Biochemist: The target is a TonB C-terminal domain-containing protein from Betaproteobacteria: MIKPMWMAALALGSMPALAAGALDPYPVSVWTRVLFGVDGKPVEYTVVDEPKYPAKFVENVKVRVAQATIQPPLVDGKPVTLRSGVEMRFTVTPNADGGGSVRVDGLSVGPIPIQRSLASYPADIAANGGWEGQVLGVCTVGVLGRCKTVDVVAQPGMPESVRRYAKASLDGWVFEPQQVDGKAVESEYRLLMYLNTMDTTPEDFRQDKFERLLKKK

The starting design is a 67-residue minibinder: MIKATIELIDKENGEYRATVEDEDGNTLDTEIIRAEDREELYEKLIFIIFAYDLAKNGEEVEFRIKE

The predicted pose of the binder on its target:
């Protein structure tokens, strides 16, 4: 059975009530632009928004990214370069006492989200007692860096307003597309959203929660 | 498991000491963090934690903040 890394890590969130002090975990993503050579190994890499991170962290990200290997794409049966994002995902699990724990979940290869947006929150959910759940959005990123299509994976009992919210949100995103042999290509981007609509503002683009902590207000 | 303890050491200047230890209790690093409020503290702290998570091959790092 294949468990998505971020969904399978819900074992951290399935703690026994008698032992748990942990609050809901959330992801933090750090992106690196990478040129993979014809042997599938990185030959250039730059951390996206590098100046906002401490130098020691950036150094360690680059060390880890330098070890990544892919199967190079083929054009007419011959290996060519891939220019792509590499997402390094961390899971932060806060505790009620202000501490917490941190783990790196892994790396994945894909187009880089460079602008993110949220659609209008569906007001009808609050009127009906709310809805809590996970929503998976699957975007086909076109060569111009926008979703050509957005599919939302249906869940039992998922309201149609939630589906529309997820789709409308991803429709507004802008990506840096992958390039095969120097040419932009279509690629897939998957976004797992956690929604709890009893709140007036969903916490559930949780992968940006930590970035809000990083930004000055 | 790597552990980080963050301790307030100078309230007037907003100074904290972050001590990072390995699972045997050996000190891996000690850093001084200056922060005016909790949000700024978290901004600086979490990337110190991430750096050690990465340095130790993805080993989970636990942290706590002492007053």
């Amino acid at each position: 059975m294949i468990k998505p890394m971020w969904m399978a890590a819900l074992a951290l969130g399935s703690m026994p009530a008698l032992a748990a002090g942990a609050l809901d975990p959330y992801p933090v993503s750090v992106w690196t632009r990478v040129l993979f050579g014809v042997d599938g190994k990185p030959v250039e890499y730059t951390v996206v928004d590098e100046p906002k991170y401490p130098a020691k962290f950036v150094e360690n990200v680059k060390v880890r990214v330098a070890q990544a290997t892919i199967q190079p794409p083929l054009v007419d049966g011959k290996p060519v370069t891939l220019r792509s994002g590499v997402e390094m995902r961390f899971t932060v699990t806060p505790n009620a006492d202000g501490g917490g724990s941190v783990r790196v979940d892994g790396l994945s290869v894909g187009p880089i989200p460079i602008q993110r947006s949220l659609a209008s929150y569906p007001a009808d959910i609050a009127a009906n007692g709310g809805w809590e759940g996970q929503v998976l959005g699957v975007c086909t990123v076109g060569v111009l860096g926008r979703c050509k299509t957005v599919d939302v994976v249906a869940q039992p009992g998922m309201p149609e307003s939630v589906r529309r919210y997820a789709k409308a949100s991803l429709d507004g995103w802008v990506f840096e597309p992958q390039q095969v042999d120097g040419k932009a290509v279509e690629s897939e981007y998957r976004l797992l959203m956690y929604l709890n609509t009893m709140d007036t503002t969903p916490e559930d683009f949780r992968q940006d929660k930590f970035e809000r902590l990083l930004k000055k207000k | 498991m790597i552990k980080a303890t963050i301790e307030l050491i100078d309230k007037e200047n907003g100074e904290y000491r972050a001590t990072v230890e390995d699972e045997d209790g050996n000190t891996l690093d000690t850093e001084i963090i200056r922060a005016e409020d909790r949000e700024e503290l978290y901004e600086k702290l979490i990337f110190i934690i991430f750096a050690y998570d990465l340095a130790k091959n993805g080993e989970e790092v636990e942290f706590r903040i002492k007053e």

Where do they meet?

Structural biologist: The binder's helix and the following loop cover a hydrophobic target patch that includes Phe57, Phe90, Val102 and Val104, while its fourth strand pairs with the target's backbone at Gly100 and Val102. All structures and binding effects here are computed predictions, not laboratory measurements. Each variant is built on the best design so far, the template, and compared with it.

Biochemist: After L54A, does the binder attach better?

Structural biologist: No, it is predicted to attach far less well. In the binder's loop, Leu54 nestles against target Phe57, Asn60, Val61, Met88, Phe90 and Val104. The variant has no reliable pose, but alanine is probably too short to fill that largely hydrophobic space.

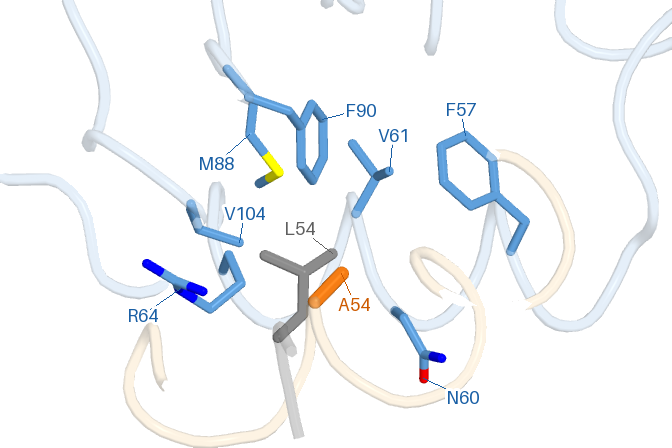
L54A, with the old side chain gray, the new one orange, and target residues including Phe57, Met88 and Phe90 blue. Each close-up shows one of several predicted models, with close polar atoms joined by dashes; the discussion ignores those that don't recur across predictions.

Biochemist: Does F47I retain, exceed or fall short of the template's binding?

Structural biologist: Its predicted binding falls short. Phe47, on the binder's helix, lies against target Tyr53, Pro54, Phe57 and Leu214. The variant cannot be placed confidently, so I can only infer that a flat ring suits these neighbours better than branched isoleucine.

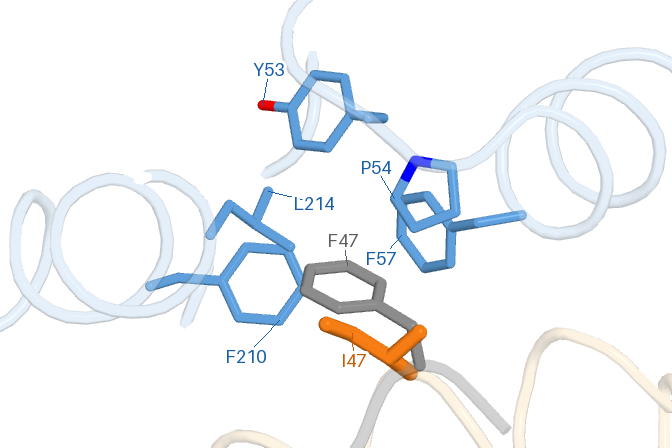
F47I beside target Tyr53, Pro54 and Phe57.

Biochemist: Does D29Y reduce affinity?

Structural biologist: Yes, computed affinity drops. Asp29, on the binder's third strand, forms a salt bridge with target Lys56. Tyrosine removes the charge and adds bulk, and without a dependable pose either could be responsible.

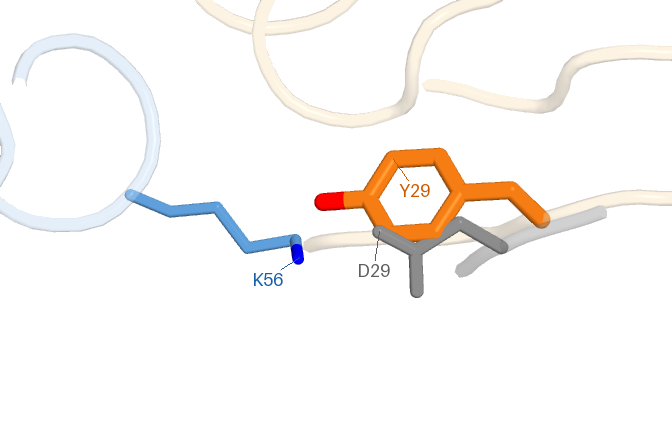
D29Y beside target Lys56.

Biochemist: Does A51G improve attachment?

Structural biologist: Yes, modelled attachment improves, making this the template. The binder's helix residue Ala51 touches target Lys56 and Phe57, whereas glycine keeps only the backbone hydrogen bond to target Asn60. The binder shifts, bringing its Glu36 to target Lys216 and its Glu39 to target Tyr26, so removing the methyl may let it settle differently. Its Asp29 salt bridge disappears, suggesting that pairing is dispensable.

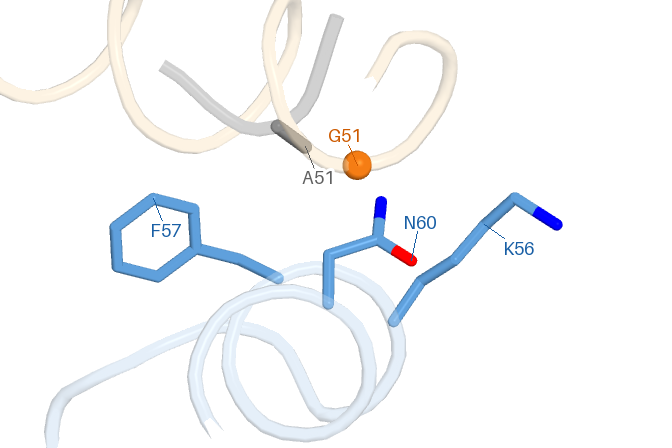
A51G with target Lys56, Phe57 and Asn60.

Biochemist: How does Y42W compare with this template?

Structural biologist: It retains about the same predicted binding and is not kept. On the binder's helix, Tyr42 rests on target Val92 and Pro94 and hydrogen-bonds to the Gly98 backbone. In a shifted pose, tryptophan meets target Pro94 and Gly99 and hydrogen-bonds to Tyr26, apparently an even trade.

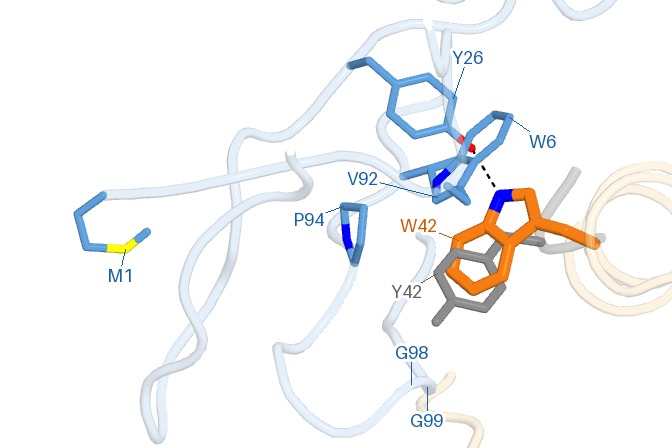
Y42W among target Tyr26, Val92, Pro94 and Gly98.

Biochemist: Does Y42E lower affinity?

Structural biologist: Yes, predicted affinity falls sharply. Glutamate also hydrogen-bonds to target Tyr26, but loses tyrosine's contacts without gaining any packing. Since both aromatic residues reach target Pro94, the ring seems to be what matters.

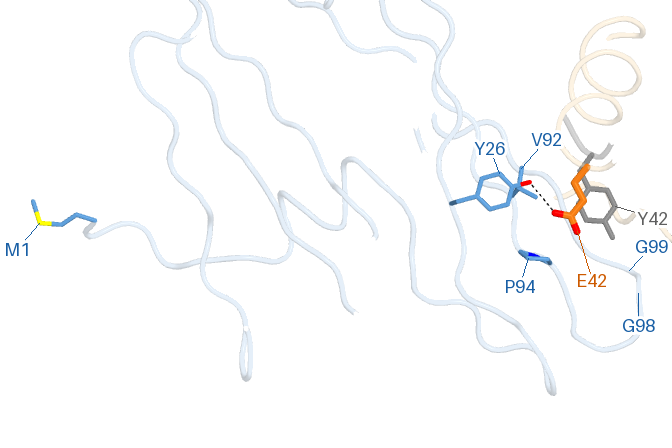
Y42E near target Tyr26, Val92 and Pro94.

Biochemist: With F47N/F63R, does the binder hold on better?

Structural biologist: No, it is expected to hold far less well, and no trustworthy pose emerges. In the template, binder Phe47 contacts target Tyr53, Pro54 and Phe57, while Phe63, on the binder's fourth strand, lies along target Gly99, Gly100 and Ser101. Polar replacements probably sacrifice ring packing, but I cannot separate their effects.

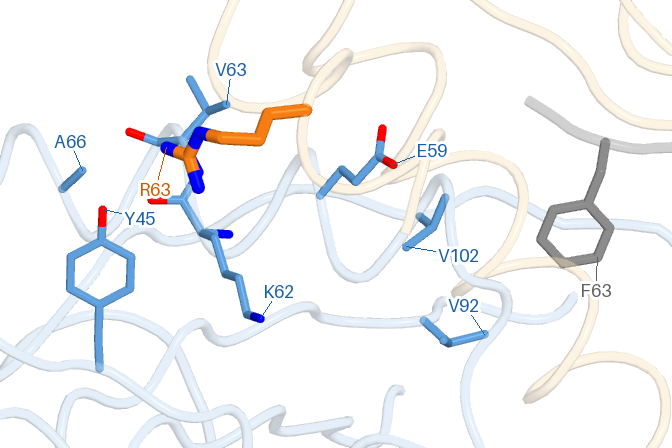
F63R, with the variant laid onto the earlier design's pose, shown with target residues including Val92 and Val102.

Biochemist: Does E40Y match, beat or trail the template?

Structural biologist: It trails far behind in computed binding. Glu40, on the binder's helix, makes a salt bridge with target Lys216, which neutral tyrosine cannot do. That loss may contribute, though the variant's placement is too uncertain to tell.

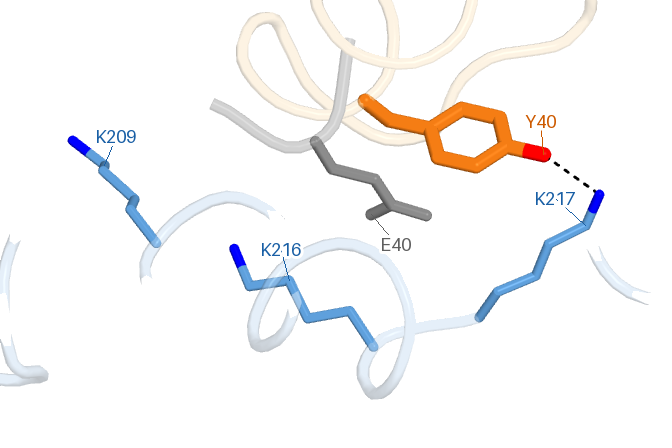
E40Y with target Lys209, Lys216 and Lys217.

Biochemist: Does F47H weaken binding?

Structural biologist: No, it raises predicted affinity and becomes the template. Histidine touches target Tyr53, Pro54 and Phe57, just as phenylalanine does, which fits a preference for a flat ring. Elsewhere, binder Glu39 gains a salt bridge to target Arg212, while binder Glu36 loses its bridge to target Lys216. These contacts don't clearly explain the gain.

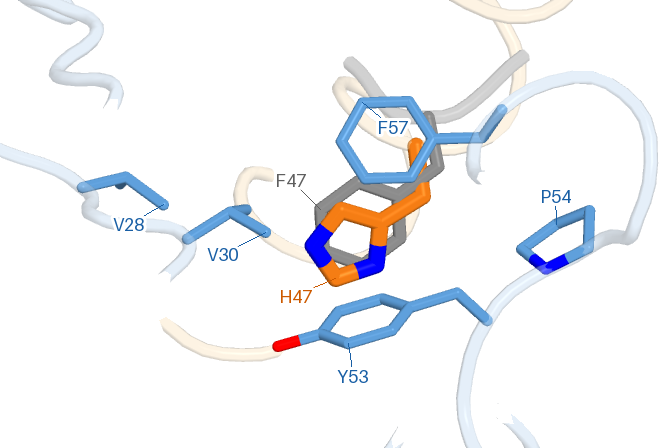
F47H against target Tyr53, Pro54 and Phe57.

Biochemist: Is attachment better after N57E/R64K?

Structural biologist: Yes, it is predicted to be far better, and both substitutions carry forward. In the binder's loop, Asn57 hydrogen-bonds to target Arg64 and touches Asp105, whereas glutamate lies against target Asp105 and Gly106. The binder's own position 64, on the fourth strand, only grazes target Gly99 with either side chain.

The loop also gains contacts: binder Asp53, Leu54 and Ala55 now reach target Asn60, Val63 and Val104, respectively. A better-seated loop may explain the result, but neither substitution can be credited alone.

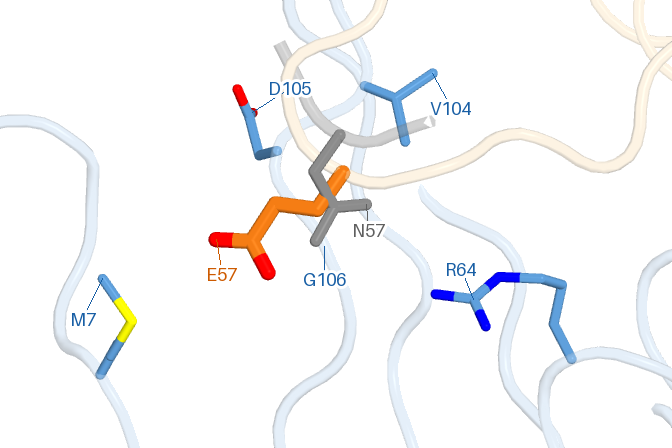
N57E near target Arg64, Asp105 and Gly106.

Biochemist: Where does F63Y stand against the new template?

Structural biologist: It falls far short in modelled binding. Tyrosine keeps phenylalanine's contacts along the target strand and adds target Val92 and Val102, but binder Tyr42 loses its hydrogen bond to target Gly98. Perhaps the hydroxyl is costly beside those hydrophobic valines, or disturbs binder Tyr42. More contact need not mean a better fit.

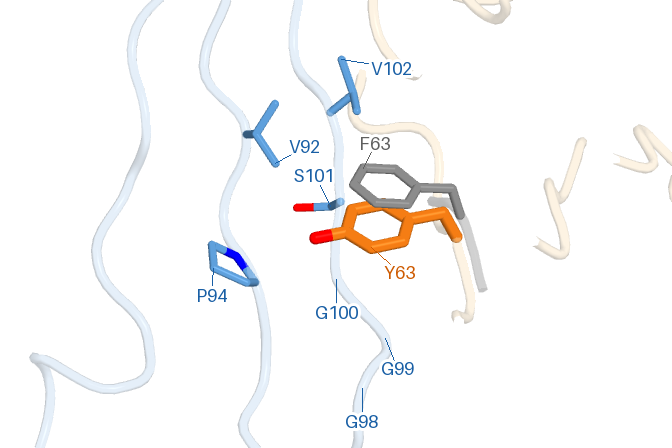
F63Y alongside target Val92, Gly98, Gly100 and Val102.

Biochemist: Does F50Y cost affinity?

Structural biologist: Yes, expected affinity declines. Phe50, on the binder's helix, sits among target Phe57, Phe90, Val102 and Val104. Tyrosine keeps these and adds target Arg103, but the binder's loop loses its recently gained contacts. The hydroxyl is plausibly unwelcome in such nonpolar surroundings.

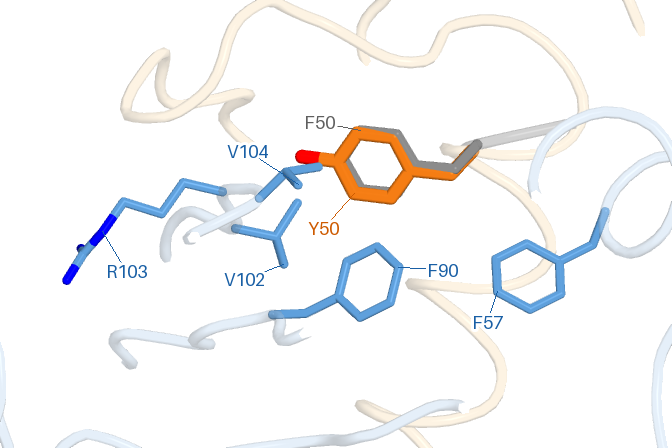
F50Y amid target Phe57, Phe90, Val102, Arg103 and Val104.

Biochemist: Does E60Q/E62L make the binder attach better?

Structural biologist: No, predicted attachment is about as before, so the template stays. Both positions are on the binder's fourth strand. Glutamine keeps the hydrogen bond to target Ser101 but loses contact with Arg103. Leucine leans on target Ser101, which the glutamate it replaces only brushes. These small changes may be unimportant or may cancel.

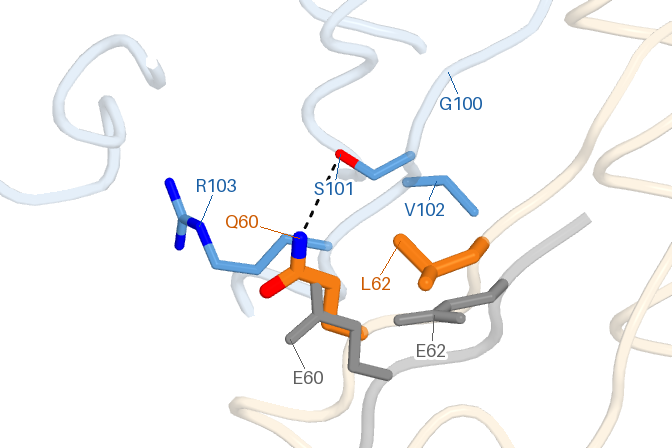
E60Q/E62L opposite target Gly100, Ser101, Val102 and Arg103.

Biochemist: Does Y52D retain, exceed or fall short of the template's binding?

Structural biologist: It falls short in the prediction. Tyr52, in the binder's loop, rests against target Lys56, and aspartate forms a salt bridge there instead. However, binder Gly51 and Asp53 lose their backbone hydrogen bonds to target Asn60, and binder Phe50 trades target Val102 for Asn60 and Val61. The charge pair apparently cannot repay that rearrangement.

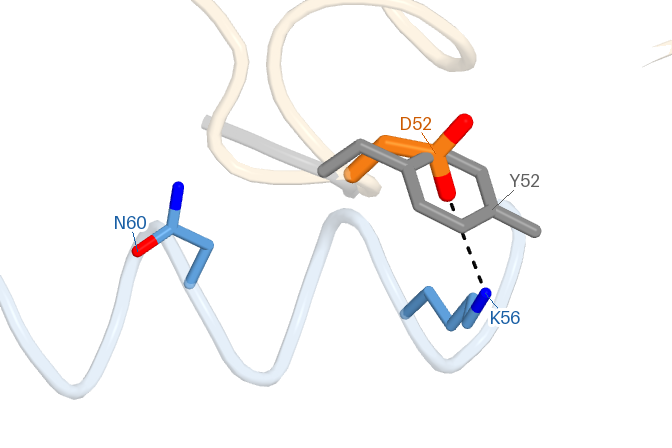
Y52D beside target Lys56 and Asn60.

Biochemist: Does V61A reduce affinity?

Structural biologist: Yes, computed affinity is lower. On the binder's fourth strand, both valine and alanine make the backbone hydrogen bond with target Val102. The only contact lost is between binder Glu57 and target Asp105, which explains little. Valine's stronger preference for strands may help hold this edge in shape.

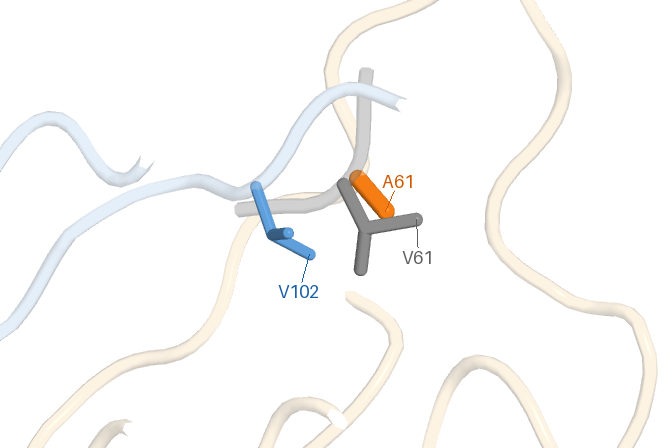
V61A opposite target Val102.

Biochemist: Which design is best overall?

Structural biologist: The one carrying F47H/A51G/N57E/R64K, which is predicted to bind far better than the starting design: MIKATIELIDKENGEYRATVEDEDGNTLDTEIIRAEDREELYEKLIHIIFGYDLAKEGEEVEFKIKE

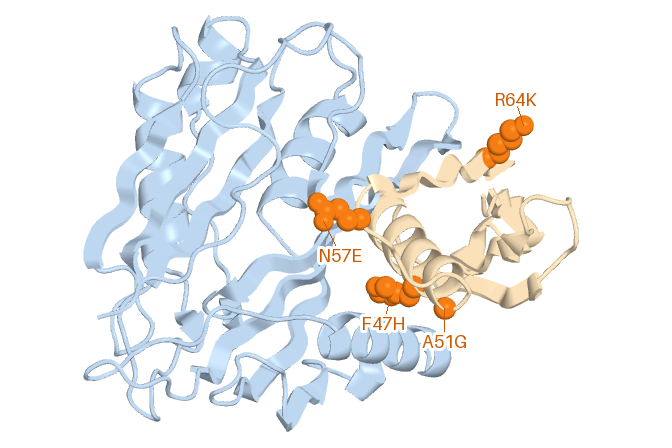
The whole final complex, with the target pale blue, the binder pale orange, and side chains that differ from the start as orange spheres.

Biochemist: What does this target want from a binder?

Structural biologist: The predictions favor a helix and loop covering the hydrophobic patch, beside a strand paired with target Gly100, Val102 and Val104. On the binder's helix, they favor an aromatic residue at 42, a flat ring at 47, preferably histidine, phenylalanine at 50 and glycine at 51. Further along the binder, they favor Tyr52 and bulky, hydrophobic Leu54 in the loop, Val61 and Phe63 in the strand, and Glu57 with Lys64 as a pair. Binder Glu40 also appears worth keeping.

They disfavor shrinking binder Leu54 or Val61, replacing interface rings with nonaromatic side chains, putting tyrosine at binder 29 or 40, and adding a hydroxyl to binder Phe50 or Phe63, even when that brings extra contacts.